Substitutions in a minibinder against a Pseudanabaena DUF5678 protein

The target was a DUF5678 domain-containing protein from Pseudanabaena, and the sequence used may represent just one domain of it. The binder was a helical minibinder of 72 residues.

Target sequence: MILNSLNQVRAIAIKTIVGTEKAIVFLGKTFVVDKAYKSLNDAIAGCKRDVDLGMAVLIAPDADQFKVWVSIPNEMI

Starting binder: SRVEMKIRQLVFALKLLDKVADKVPEEIEREVKRLIDEKMDYLEKYQDEITEEILDFLIQSVENLIEELKNL

Predicted starting complex, target first:
Amino acid sequence: MILNSLNQVRAIAIKTIVGTEKAIVFLGKTFVVDKAYKSLNDAIAGCKRDVDLGMAVLIAPDADQFKVWVSIPNEMI
Amino acid sequence: SRVEMKIRQLVFALKLLDKVADKVPEEIEREVKRLIDEKMDYLEKYQDEITEEILDFLIQSVENLIEELKNL
């Protein structure tokens, strides 16, 4: 899914091995940043396989980039 | 054109998503309805510039969301 912004999604902090990471809660799922791309087309190409397999994936603008957010299982939160 | 057909396909998928959202928890329903409004406004503004690649991605993303909400 492509979002115009993250301004209306909930942000949370999650604890990881490398420290506290930003996550977002949207549509009953928790998402973390996977990759950042310079263009929307690059972001689409980067996650198309996952979306075609039925995965929940978000693309949203952040500064001059497009970040791909991937869902994590609720068991890992 | 193929773009016009895919725009109609996306609009149909968004209407189906709206109907499915009536049966999900209230917070998820609000997020879904806001997402639908956002994509309808995007189509109204950018329908002459939108590409088949973006439309294909959006259609698949909406279909995936419909399937997830049906399984809640």

The site included the target's N-terminal loop, M1 to V9, the stretch from V25 to K29, a helical face bearing L40, I44, C47, V51 and D52, and the loop and strand from G54 to I59. The starting binder lay against it with its second and third helices. Every structure and outcome here was predicted by computer, and none was tested in the laboratory. Each candidate was made from the best design up to that point, called the reference, and compared with it.

1. The first candidate carried I28E, in the binder's second helix, where isoleucine had rested against target L27 and G28. In this variant, the predicted interaction with the target was greatly weakened. The binder could no longer be placed with confidence, so its new contacts were unknown. A charged carboxylate was probably a poor replacement for a nonpolar side chain covering a leucine, and the starting design remained the reference.

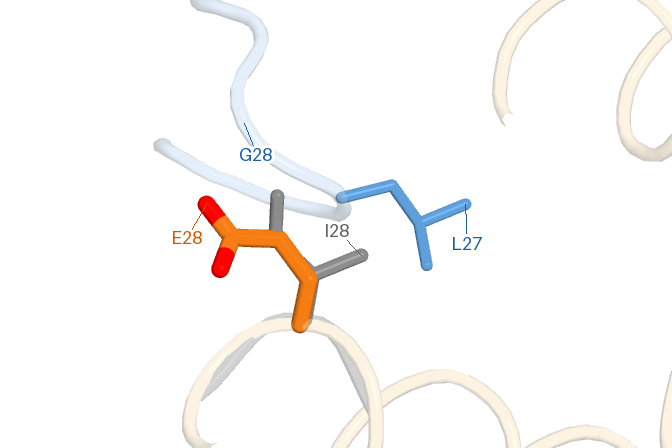
I28E laid onto the earlier design's pose, with the old side chain in gray, the new one in orange and target L27 and G28 in blue. In every panel, a dashed line is a polar contact in that particular model; the text counts only contacts that most of the models share.

2. Q60E changed a third-helix glutamine that had touched target V51. Under this substitution, the computed affinity moved sharply downward, and the candidate was dropped. No reliable binding arrangement emerged. Glutamate has nearly the shape of glutamine but is negatively charged and lacks its hydrogen-bond donor, which may have suited it badly to a position near target D52.

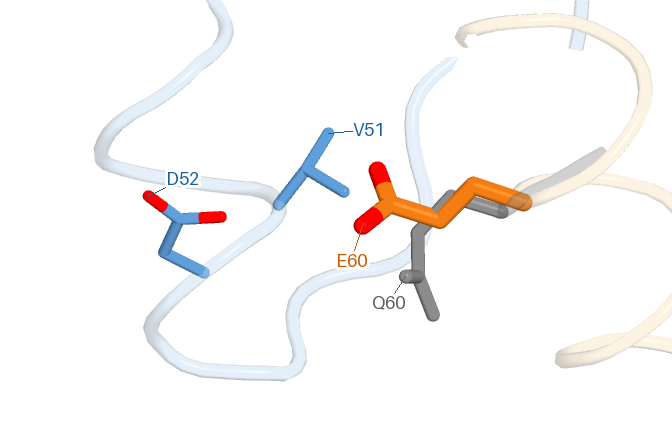
Q60E in the binder, with target V51 and D52.

3. E68L replaced a third-helix glutamate that had lain against target K29 and formed a salt bridge with it. This substitution weakened predicted binding, so glutamate stayed. The binder adopted a different pose, in which the leucine found no consistent partner. The charge pair had probably helped to position this end of the helix, something a hydrocarbon side chain could not do in the same way.

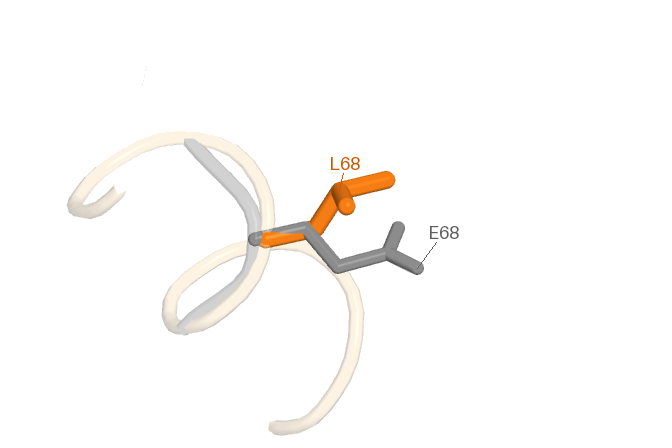
E68L, with the old binder laid onto the new pose and no target residue near enough to be drawn.

4. K39N altered a second-helix lysine that had hydrogen-bonded to the backbone of target I2. In this variant, interaction with the target was predicted to be favoured, and the candidate became the reference. Asparagine kept the bond and also nestled against target M1 and I2. Binder L17 reached target M1, and binder R34 gained hydrogen bonds to the backbone of target S5 and N7, although packing was lost between binder R34 and target Q8 and between binder F57 and target I2. The shorter, neutral side chain seemed to let the target's N-terminal loop settle more snugly.

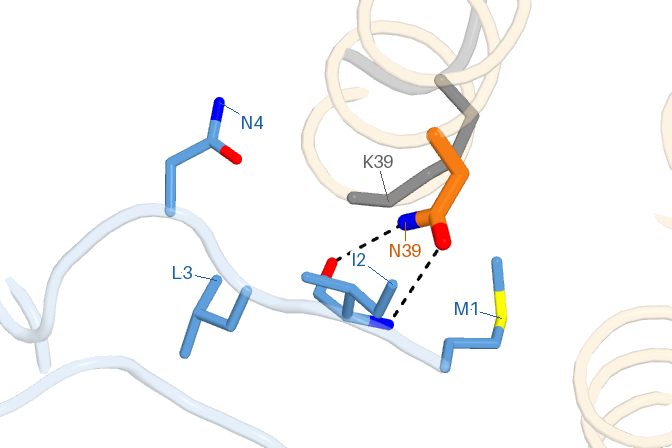
K39N beside target M1, I2, L3 and N4.

5. R34E reversed the charge of the second-helix arginine that now bonded to the backbone of target S5 and N7. Upon this substitution, the modelled complex formed less readily, and the reference was kept. Glutamate only grazed target Q8, and binder L35 lost contact with target L58. Unlike arginine, glutamate cannot donate hydrogen bonds to backbone carbonyls, but this candidate could not separate the missing bonds from the new charge or the disturbed packing nearby.

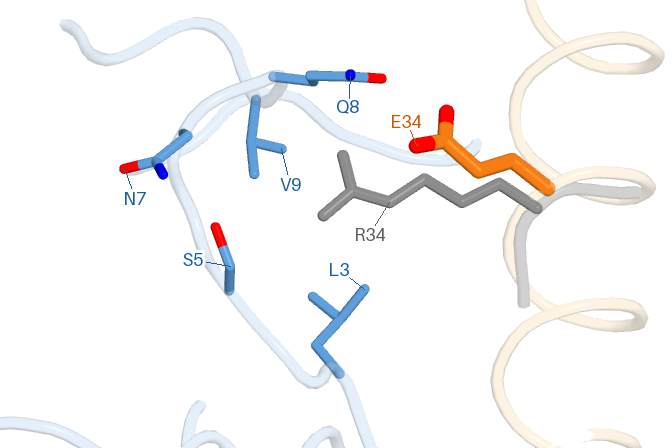
R34E with target L3, S5, N7, Q8 and V9.

6. This candidate combined Y42I in the second helix with Q60N in the third. The tyrosine had covered target I2 and L40, and the glutamine had touched target V51. The effect of the pair on predicted binding was strongly detrimental, and neither was kept. The complex had no trustworthy pose. Both side chains became shorter and may have fallen out of reach of their partners, but the loss could not be assigned to either one.

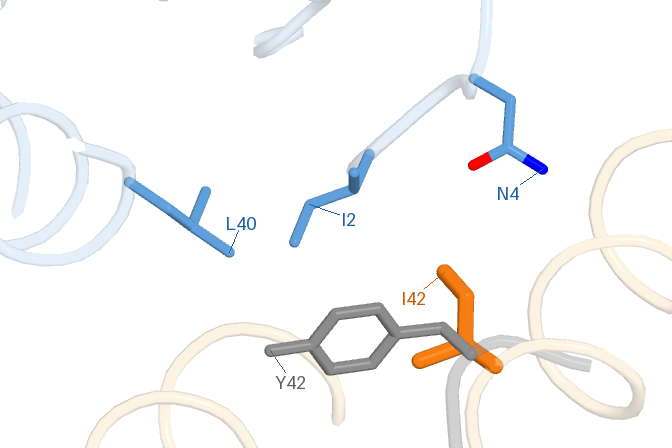
Y42I with target I2, N4 and L40.

7. R34Q put a neutral amide in place of the arginine bonded to the backbone of target S5 and N7. In the R34Q variant, the computed interaction was weakened, and arginine was retained. Glutamine leaned on target Q8 without making those bonds. Binder L35, N39 and Y42 also lost their packing against target L58, I2 and L40, respectively. Negative charge was thus not needed for a loss at this position, and looser packing around it may have contributed.

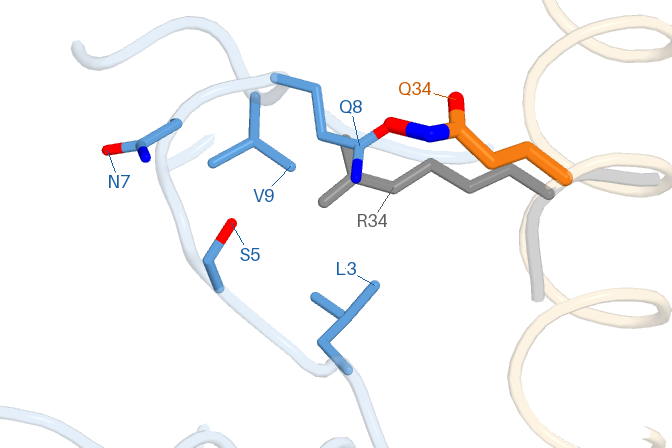
R34Q with target L3, S5, N7, Q8 and V9.

8. L58V shortened a leucine in the binder's third helix that had sat against target I2. Under L58V, the predicted affinity fell steeply, and the substitution was discarded. Valine still touched target I2, as binder F57 now did too, but binder L17 and N39 came away from target M1, and binder L35 from target L58. The smaller, beta-branched residue, which is also less at home in a helix, probably upset the packing around the target's N-terminus even though its own contact survived.

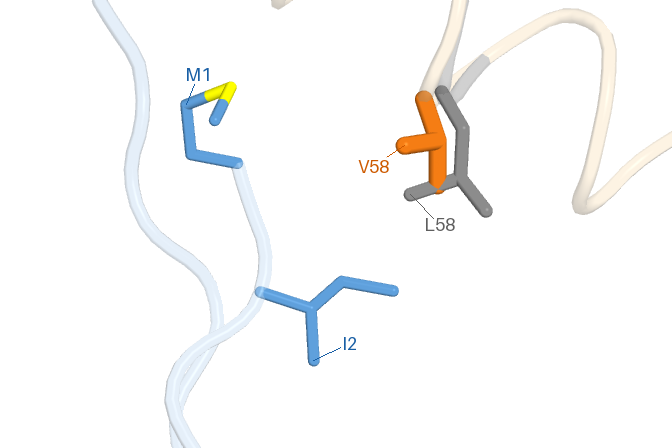
Binder L58V beside target M1 and I2.

9. E38D and N64I arrived together. In the second helix, E38 had touched target N4 and bonded to its backbone. In the third, N64 had bonded to the backbone of target V51 and M55 and touched G54. The two substitutions strengthened predicted binding, and both passed into the new reference. Aspartate kept the old contacts and added a hydrogen bond to the side chain of target N4, while isoleucine lay across target V51, G54, M55 and A56. Binder Q60 gained hydrogen bonds to target D52 and the V51 backbone, and binder V32 took over from L35 against target L27. Either the added polar bonding or the broader nonpolar cover could have explained the gain.

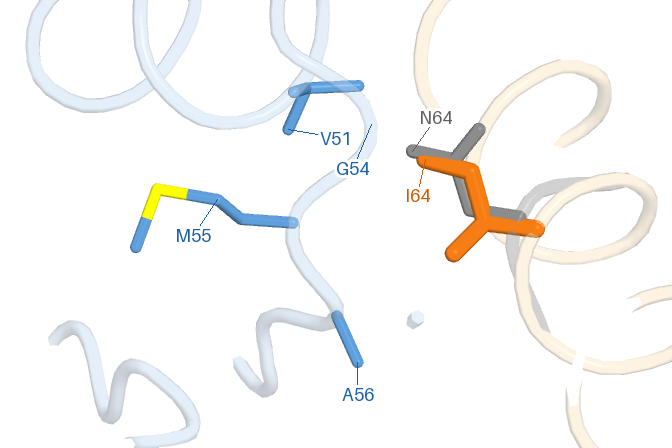
N64I with target V51, G54, M55 and A56.

10. E31K reversed the charge of a second-helix glutamate that had rested on target F26 and hydrogen-bonded to the backbone of target L27. In this variant, interaction was predicted to be heavily disfavoured, and the reference stood. The binder's placement became too uncertain to read contacts from. The carboxylate had probably accepted its bond from a backbone NH, a role that the lysine side chain, itself a donor, could not fill.

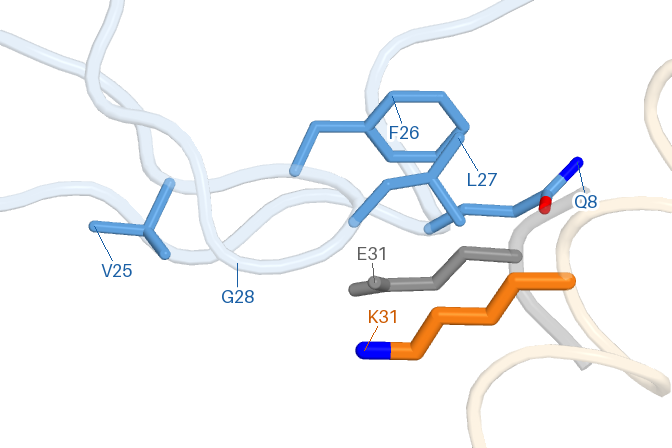
E31K with target Q8, V25, F26, L27 and G28.

11. This candidate paired L14F with D38M. In the first helix, L14 had only brushed target M1, whereas D38 had bonded to both the backbone and the side chain of target N4. Upon these substitutions, the modelled complex formed far less readily, and both were dropped. Phenylalanine pressed on target M1, and the new methionine touched target L3 and N4 without hydrogen bonds. Binder L17 lost target M1, binder L35 regained target L27, and binder R34 moved its backbone bonding from target S5 and N7 to Q8. Lost polar anchoring and crowding near target M1 were both plausible causes, and neither was tested alone.

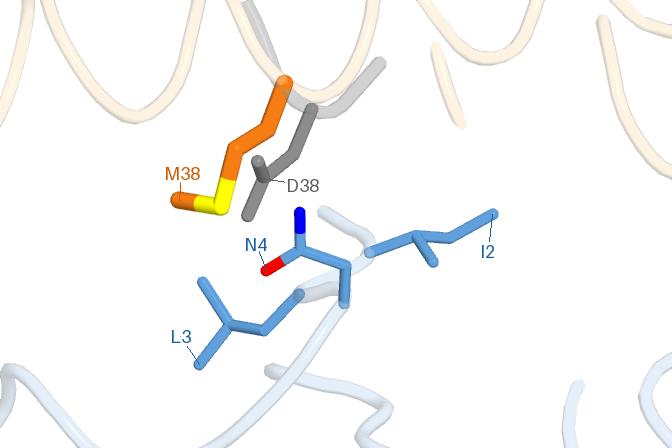
D38M beside target I2, L3 and N4.

12. E53D trimmed a third-helix glutamate that had made only glancing contact with target I44. Its effect on computed binding was about neutral, and the reference did not change. Aspartate brushed the same residue just as lightly. With the charge conserved at what appeared to be the rim of the interface, side-chain length probably mattered little.

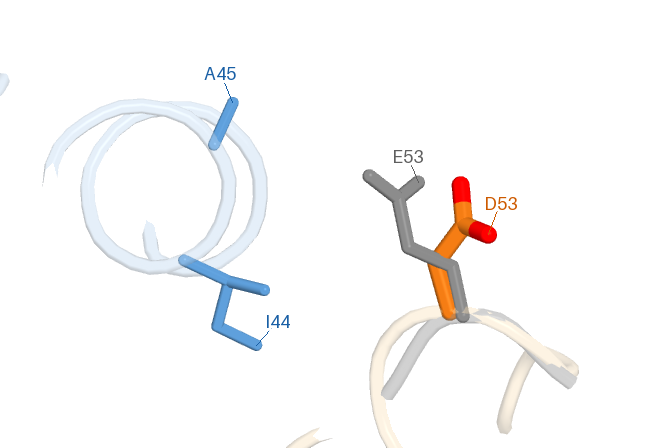
E53D with target I44 and A45.

13. V62A reduced a third-helix valine that had touched target M1. In the V62A variant, the predicted interaction was strengthened, and this candidate became the reference. Alanine still touched target M1 and no other contact changed, so the contacts did not explain the gain. Alanine's greater preference for helices, or a little more room for the methionine, may have helped.

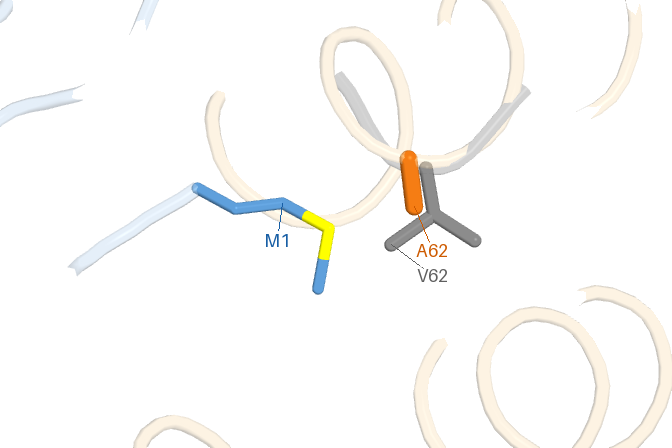
V62A beside target M1.

14. R34W introduced a large aromatic ring where arginine had bonded to the backbone of target S5 and N7 and, by now, to the S5 side chain. Under R34W, the expected affinity hardly moved, and the substitution was not adopted. Tryptophan lay against target Q8 and F26, while binder L35 lost target L58. Either the new packing made up for the missing hydrogen bonds, or those bonds were worth little in this reference.

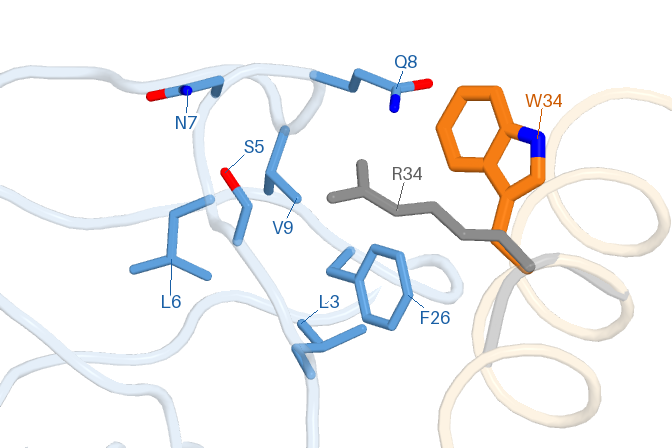
R34W among target residues including S5, N7, Q8 and F26.

15. R34S replaced the same arginine, bonded to target S5 and N7, with a small polar residue. This substitution left predicted binding much as it was, and arginine again stayed. Serine made no lasting contact with the target, which suggested that the arginine's bonds were dispensable here. Glutamate and glutamine had been tried before E38D, N64I and V62A were in place, so the improved binder may have depended less on this position, or those two side chains may have carried penalties of their own.

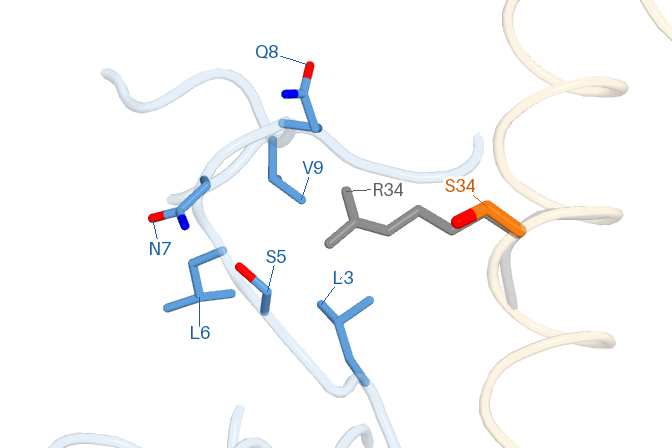
R34S among target residues including S5, N7 and Q8.

16. D38E restored the original glutamate where aspartate had touched target N4 and bonded to its backbone and side chain. In this variant, the modelled interaction was essentially unaffected, and aspartate was kept. Glutamate held the packing and the backbone bond but lost the side-chain bond. Binder L14 gained contact with target M1, and binder R34 lost its bond to the side chain of target S5. Since either acid served, the gain in candidate 9 probably came mainly from N64I, although this comparison was made with V62A present.

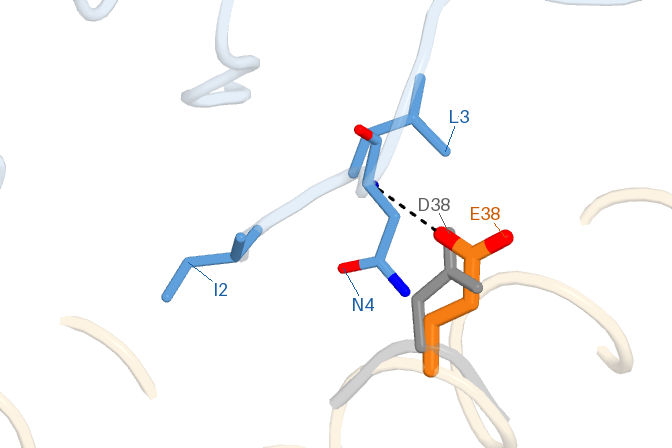
D38E beside target I2, L3 and N4.

The best design overall was candidate 13, which carried E38D, K39N, V62A and N64I. It was predicted to bind far better than the starting design, and its interface was modelled with confidence.

Final binder: SRVEMKIRQLVFALKLLDKVADKVPEEIEREVKRLIDDNMDYLEKYQDEITEEILDFLIQSAEILIEELKNL

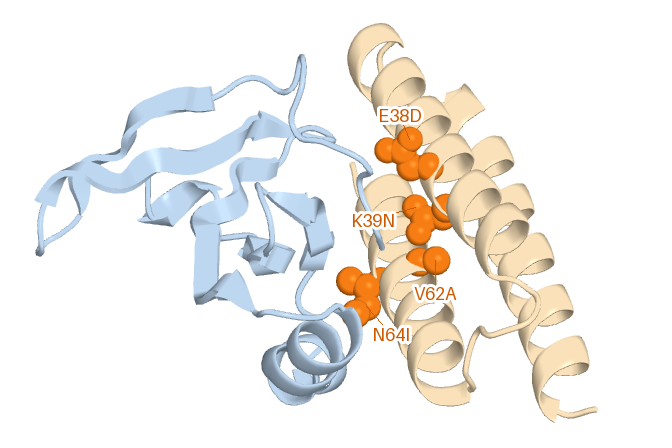
The whole final complex, with the target in pale blue, the binder in pale orange and the side chains that differ from the start as orange spheres.

The predictions favoured a binder that enclosed the target's N-terminus in closely fitted, mostly nonpolar side chains. Binder L17, L35, F57, L58, A62 and L65 gathered around target M1, and binder Y42 covered target I2 and L40. Size mattered in both directions, with leucine preferred to valine at binder position 58 and alanine preferred to valine at 62. The backbone of the target's loop suited polar partners, namely asparagine at binder position 39 and either acid at 38.

Around this centre, the predictions favoured a nonpolar residue at binder position 28, glutamate at 31 for the backbone of target L27, and glutamate at 68 opposite target K29. Near target V51, they favoured glutamine at binder position 60 and probably isoleucine at 64. Binder position 53 accepted either acid, and 34 tolerated tryptophan or serine in the final design, although glutamate and glutamine had fared worse there earlier. The changes to avoid, by these predictions, were negative charge at binder position 28 or 60, lysine at 31, valine at 58, loss of the salt bridge at 68, and the pairs Y42I with Q60N and L14F with D38M.